The target is a Roadblock/LAMTOR2 domain-containing protein from Cyanophyceae.

Target sequence: MIGAAVFDLSGLPKEYFTSTNGATSTTTTWVQTTFQALGLRSLLSSSLQVDGFRHAVIQGEGYSALVVKQSGRYIALLTNQQDIMSLGESFIQWARQFEPAELRANPRFRVT

Starting nanobody (VHH), numbered sequentially along the chain: EVQLVESGGGLVQAGGSLRLSCVASGITLSFKFHAWYRQPPGNERDWVATISTHGTHYADSVKGRFTVSRDNAKNTLYLQMNSLEPEDTATYYCWDFFDDIWGQGTLVTVSS

The two are predicted to dock like this:
């Protein structure tokens, strides 16, 4: 995991966690992509009358993000693992209960 | 320093069993998200199994034969492999999603 972000139910970003790895930071691009994807999802849900949101996977160049709905928010977990979809339902269920506040105590991450 | 070290690989006849170990140092395995992967000779790395706080999940090719488990006291992940087949021949890796760390791998060779 190389990043995480918290979004409100309207899809607005509230809190970002970035790797403190001194070599590279991809801090803003993937969050902007996730924000745009949540906006498009909202439009499609309205137009197609689709019930609920469970999860989404966003695949970019050199990264993947899993977006899940938690109580009262969305979270996105960023990885450079190429085949995140192969991890299956257990990864999604783990992500749905993951607490982003755990990252504040981890020296690999900082709040942006 | 954070490390994962696999062990328990070797040569085994078809129908046999092996137990692989993945010992973690510098981190706690505390039911975070972990996976086993394997890389057959000359092929790409394939997902095998997942363990998290929400249970276990297996690739179809190993379901019913392989079991992933964890020992918190030893900070160790296990992969119990039963009814081994020649197609199971690979280098097996453990992976920690949270810290984005791979072990060096342990070779399993299954002969007819």

All structures here are computer models, and every effect on binding is predicted from them rather than measured.

The first mutant, D100T in the binder's CDR3, scores below the starting design. D100 sits at the rim of the interface, grazing target M1, I2, N80 and R108. Threonine removes a negative charge near that arginine, which may matter, but the mutant cannot be placed reliably on the target, so its contacts offer no test of the idea. The starting design remains the incumbent, the best so far and the base for the next mutant.

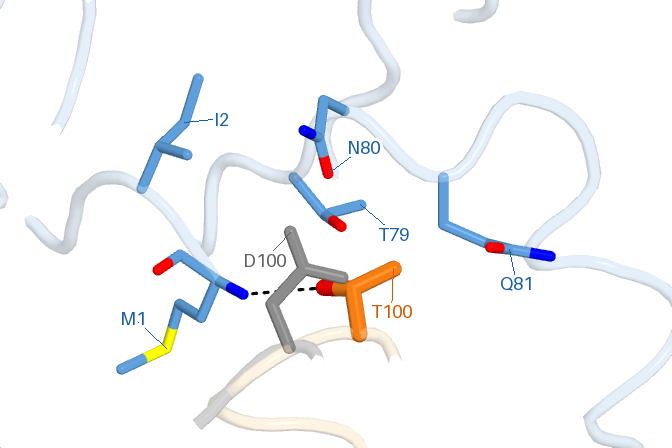
D100T beside target M1, I2 and N80, with the old side chain in gray, the new one in orange and target residues in blue. Dashes in these pictures mark polar contacts in a single prediction; the discussion ignores those that don't recur across predictions.

Combining F33V in CDR1, T50Y in CDR2 and F98L in CDR3 is predicted to impair binding. In the incumbent, binder F33 rests on target L87, F91 and W94, while binder F98 lies against target M1, F98 and L103. The swaps shrink both hydrophobic side chains and add bulk at T50, which only brushes target L87 and S90. No dependable arrangement emerges, and the three effects cannot be separated.

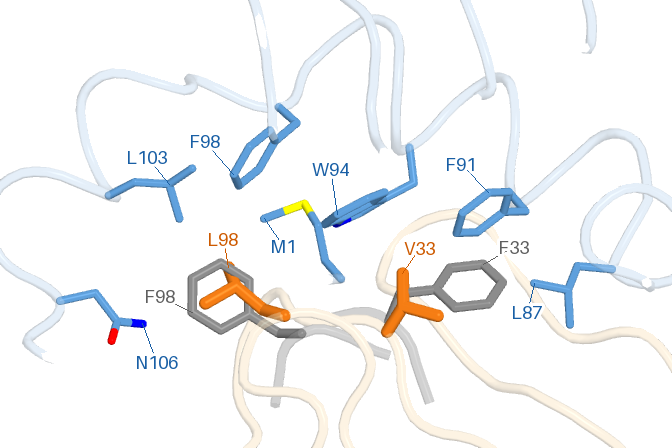
F33V and F98L, with target M1, L87, F91, W94, F98 and L103.

F33L alone ranks worse than the incumbent. Leucine keeps the position hydrophobic but gives up the flat ring that meets target L87, F91 and W94. The model settles on no clear binding mode, so we can only infer that hydrophobicity is not enough here.

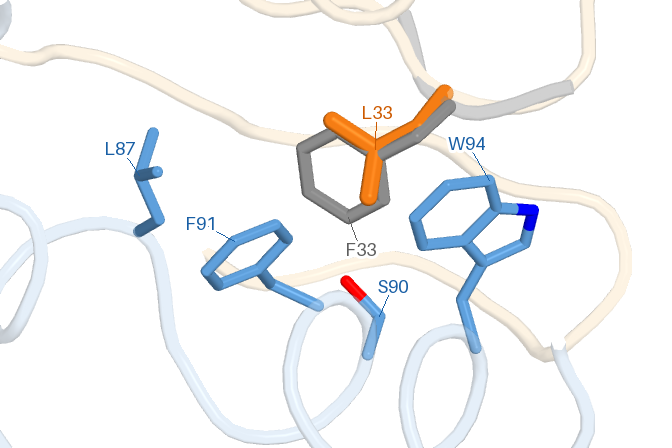
F33L next to target L87, S90, F91 and W94.

F33P is predicted to improve binding greatly and becomes the incumbent. Proline keeps contact with target F91 and W94, though it no longer reaches L87. Two hydrogen bonds appear nearby, one between the backbone of binder F31 and target W94, the other between binder S52 and the backbone of target S90. Farther away, binder D99 loses its salt bridge to target R108. Proline's compact ring sits well against aromatic faces and restricts the backbone, so it may shape CDR1 in a way that lets its neighbors approach the target helix.

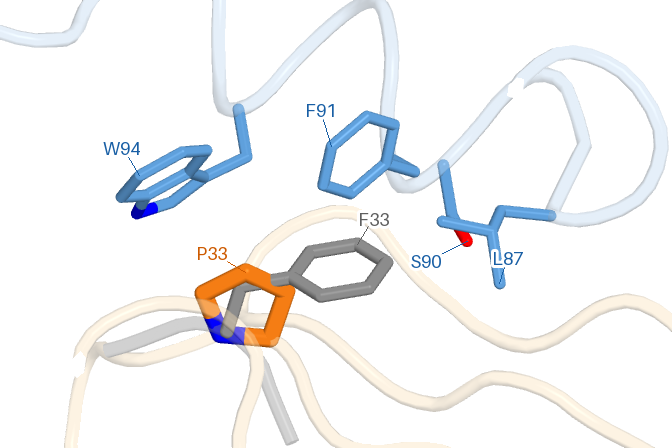
F33P with target L87, S90, F91 and W94.

S52F, in CDR2, scores far below the new incumbent. Phenylalanine has no hydroxyl to replace the serine's in bonding to the backbone of target S90. Its ring is probably also too large for a site so close to the helix, although there is no trustworthy model of the complex to confirm this.

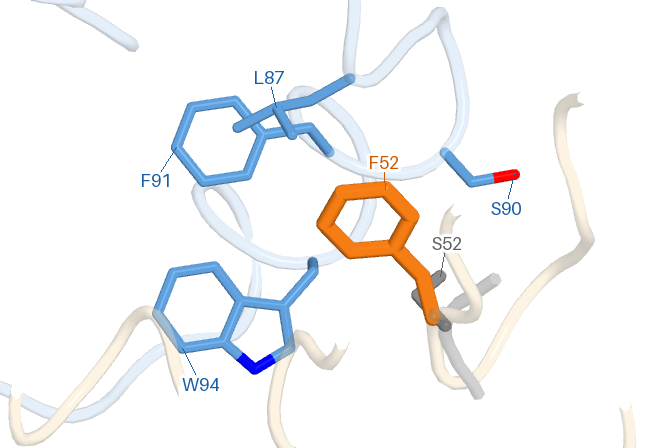
S52F near target S90, F91 and W94.

With P33Y, the design ranks far worse. A large aromatic replaces the proline that lies against target F91 and W94, and the binder's placement becomes uncertain. Proline has now outscored phenylalanine, leucine and tyrosine, which suggests that its shape or backbone constraint counts for more than extra hydrophobic surface.

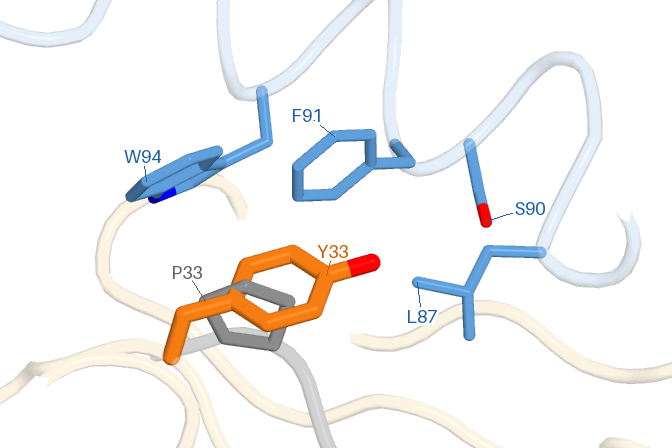
P33Y alongside target L87, F91 and W94.

K32Y in CDR1, together with F97Y and F98V in CDR3, is predicted to impair binding severely. Binder K32 hardly meets target W94, but the two phenylalanines are central. Binder F97 nestles among target M1, L77, T79, F91 and W94, and binder F98 covers target M1, W94, F98 and L103. Burying a hydroxyl at 97 or shortening 98 could each be costly, but this mutant gives no reliable geometry and isolates neither.

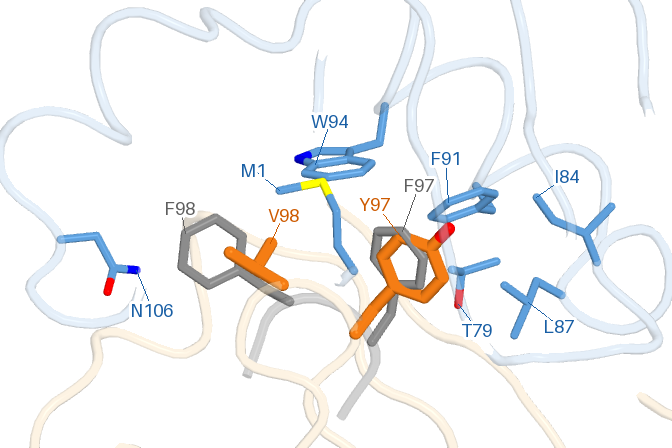
F97Y and F98V among target M1, T79, F91 and W94.

T50N scores below the incumbent. Binder T50 now leans on target L87 and hydrogen-bonds to its backbone. Asparagine keeps both interactions, adds contact with target F91 and bonds to target S90. These contacts do not explain the decline, a reminder that a busier interface need not score better.

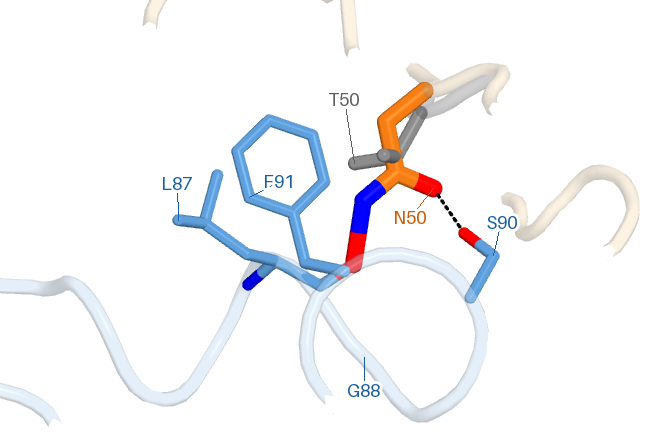
T50N beside target L87, G88, S90 and F91.

The mutant carrying F31P, S52G and D99Y, one swap in each CDR, ranks far worse. In the incumbent, the backbone of F31 bonds to target W94, S52 bonds to the backbone of target S90, and D99 just reaches target R108. Proline could distort CDR1, glycine removes a hydroxyl, and tyrosine removes a charge. With no convincing docked structure, the cause stays open.

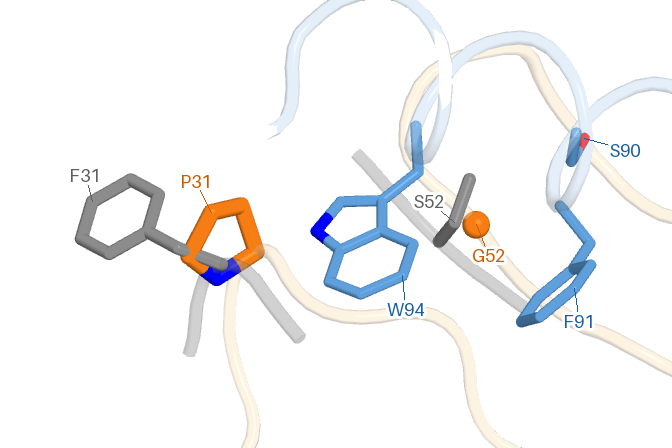
F31P and S52G, with target S90, F91 and W94.

H57D, in CDR2, is predicted to improve binding and joins P33 in the incumbent. The histidine simply rests against target G88. Aspartate keeps that contact and hydrogen-bonds to the backbone of target E89 and S90, as well as to the S90 side chain. The backbone of binder G55 also gains a bond to target S90. A short carboxylate is a good acceptor for exposed backbone NH groups and serine hydroxyls, which probably accounts for the gain.

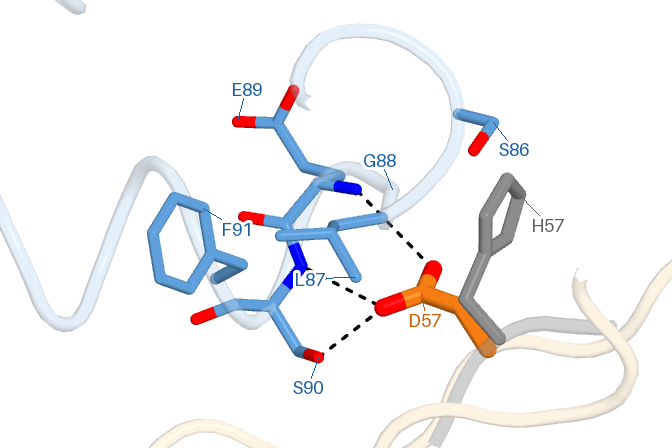
H57D with target G88, E89 and S90.

G55H scores far below this incumbent. Histidine touches target S90 and Q93, but the glycine's backbone bond to S90 is gone. Three neighbors also lose packing: binder T50 with target L87, S52 with W94, and H54 with Q93. A bulky side chain here seems to disturb the seating of the whole loop, perhaps because the turn needs glycine's backbone freedom.

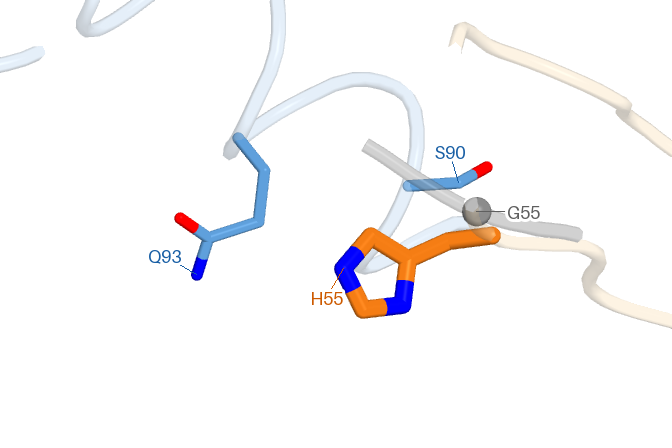
G55H next to target S90 and Q93.

Tried alone, D99Y ranks worse. Tyrosine lies against target R108, which the aspartate only skims. However, the backbone of binder F98 loses its bond to that arginine, binder D57 loses its bond to the backbone of target E89, and framework Y37 parts from target L87. One local gain apparently fails to repay these scattered losses.

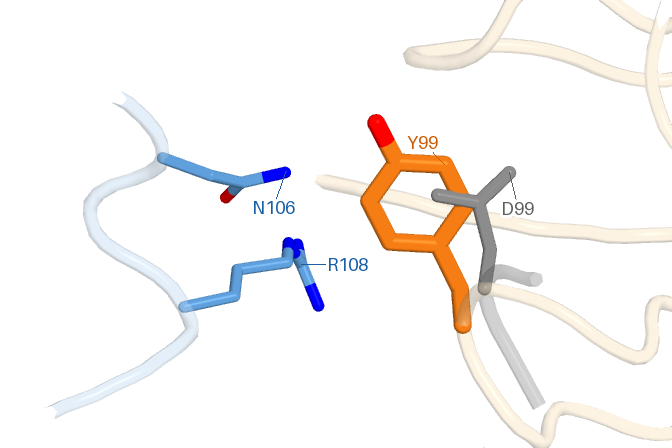
D99Y near target N106 and R108.

F97V is predicted to impair binding sharply. The backbone-to-backbone bond with target M1 survives, but valine packs only against target L87 and F91, giving up the ring's contacts with M1, L77, T79 and W94. The backbone bonds from binder G55 to target S90 and from binder F98 to target R108 also disappear. This single swap suggests that F97 is an anchor, filling a largely hydrophobic pocket that valine cannot span.

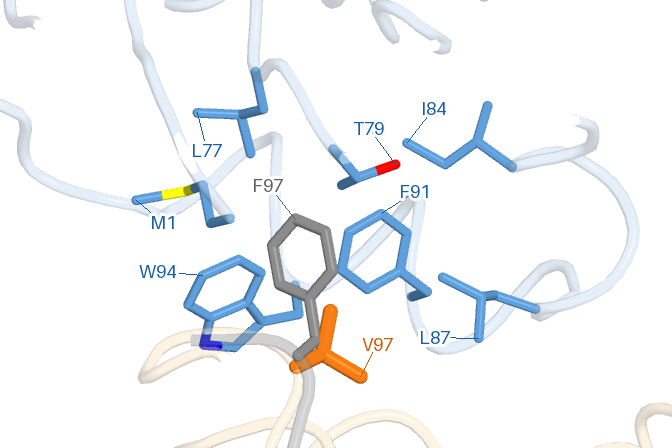
F97V among target M1, L77, T79, L87, F91 and W94.

Introducing three asparagines, S52N, T53N and D100N, gives a mutant that scores below the incumbent. Binder N52 keeps the bond to the backbone of target S90 and adds one to its side chain. Position 53 stays at the fringe of target W94, while N100 still touches target I2 and gains a bond to target N80. Even the salt bridge from binder D99 to target R108 returns. Against this, binder G55 loses its bond to target S90, and binder F97 and Y37 lose packing with target T79 and L87, respectively. The contacts point both ways and single out no swap.

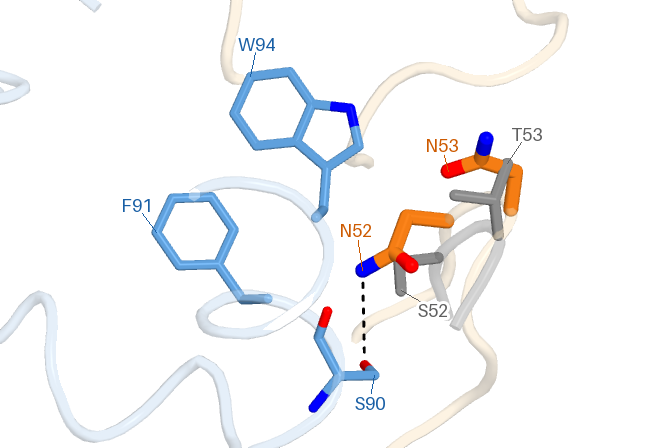
S52N and T53N beside target S90, F91 and W94.

S52T, H54Y and F98I together score above the incumbent, and all three are carried forward. Threonine preserves the bond to the backbone of target S90 and the contact with W94, and adds packing against S90. Tyrosine covers the same target residues as histidine: Q93, W94 and Q97. Isoleucine retains target M1, W94 and F98 but gives up L103 and the backbone bond to R108. Next door, binder D99 gains a salt bridge to target R108 and a hydrogen bond to target N106, while framework Y37 loses touch with target L87. A snugger CDR2 and a better placed D99 are plausible reasons, but the credit belongs to the set.

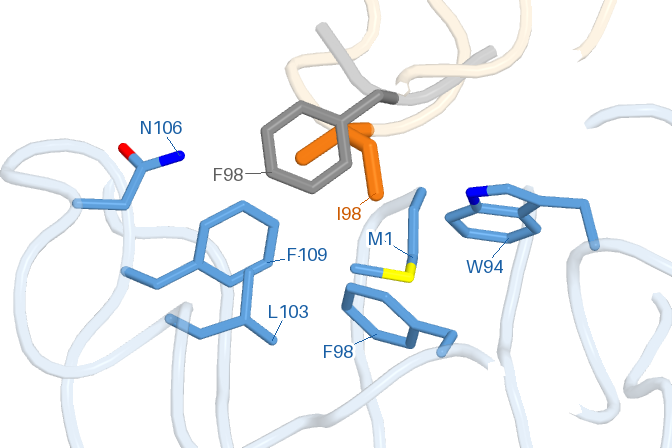
Binder F98I with target M1, W94, F98, L103 and N106.

Y54L, G55Y and D99Q in combination are predicted to impair binding, so the incumbent stands. Leucine makes no lasting contact where tyrosine covered target Q93, W94 and Q97. Binder Y55 touches target S90 but lacks glycine's backbone bond, and binder T50 loses its packing on target L87, both echoing G55H. Binder Q99 trades the salt bridge and the bond to target N106 for a backbone bond to target R108. Binder D100 takes over the salt bridge, apparently without making up the difference.

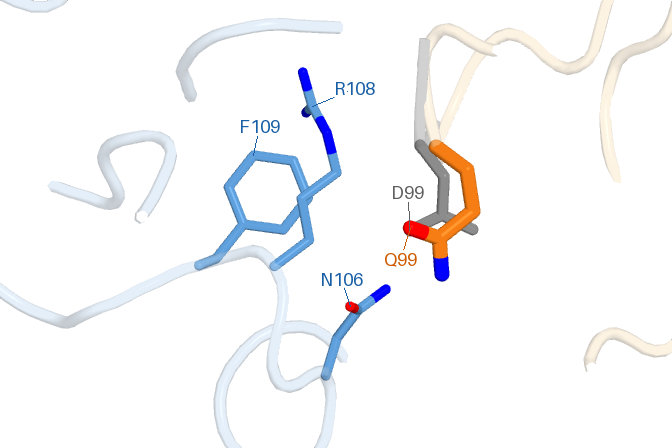
D99Q alongside target N106, R108 and F109.

The best design overall carries F33P, S52T, H54Y, H57D and F98I. It ranks far better than the start, and its interface is predicted with confidence.

Final sequence: EVQLVESGGGLVQAGGSLRLSCVASGITLSFKPHAWYRQPPGNERDWVATITTYGTDYADSVKGRFTVSRDNAKNTLYLQMNSLEPEDTATYYCWDFIDDIWGQGTLVTVSS

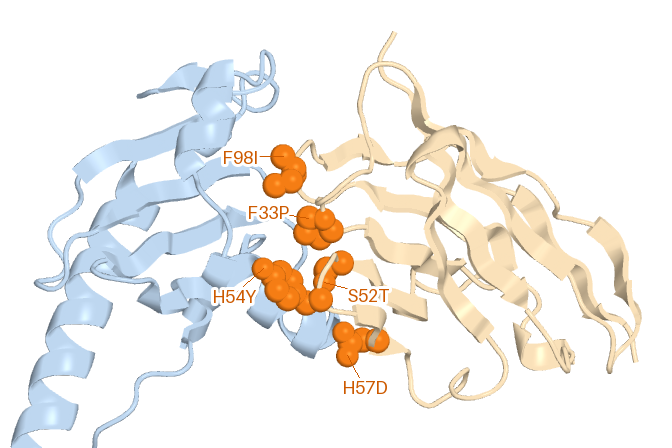
The final complex, with the target in pale blue, the binder in pale orange and the side chains that differ from the start as orange spheres.

The predictions favor a binder that covers the hydrophobic surface formed by target M1, L77, L87, F91, W94 and F98. On the binder, that means phenylalanine at 97, proline at 33 and a hydrophobic residue such as isoleucine or phenylalanine at 98. Binder W47 and W95, never varied, support these by resting on target L87.

Along target E89 and S90, the models prefer short side chains and hydrogen bonds involving backbone: binder aspartate at 57, serine or threonine at 52 and glycine at 55, with threonine at 50 bonding to nearby target L87. An aromatic at binder 54 and an aspartate at 99, facing target R108, complete the favored pattern, though the evidence at 54 comes only from combined swaps. The predictions argue against large rings at 33, 52, 55 or 99, against shrinking 97, and against adding polar groups merely because they can form more hydrogen bonds.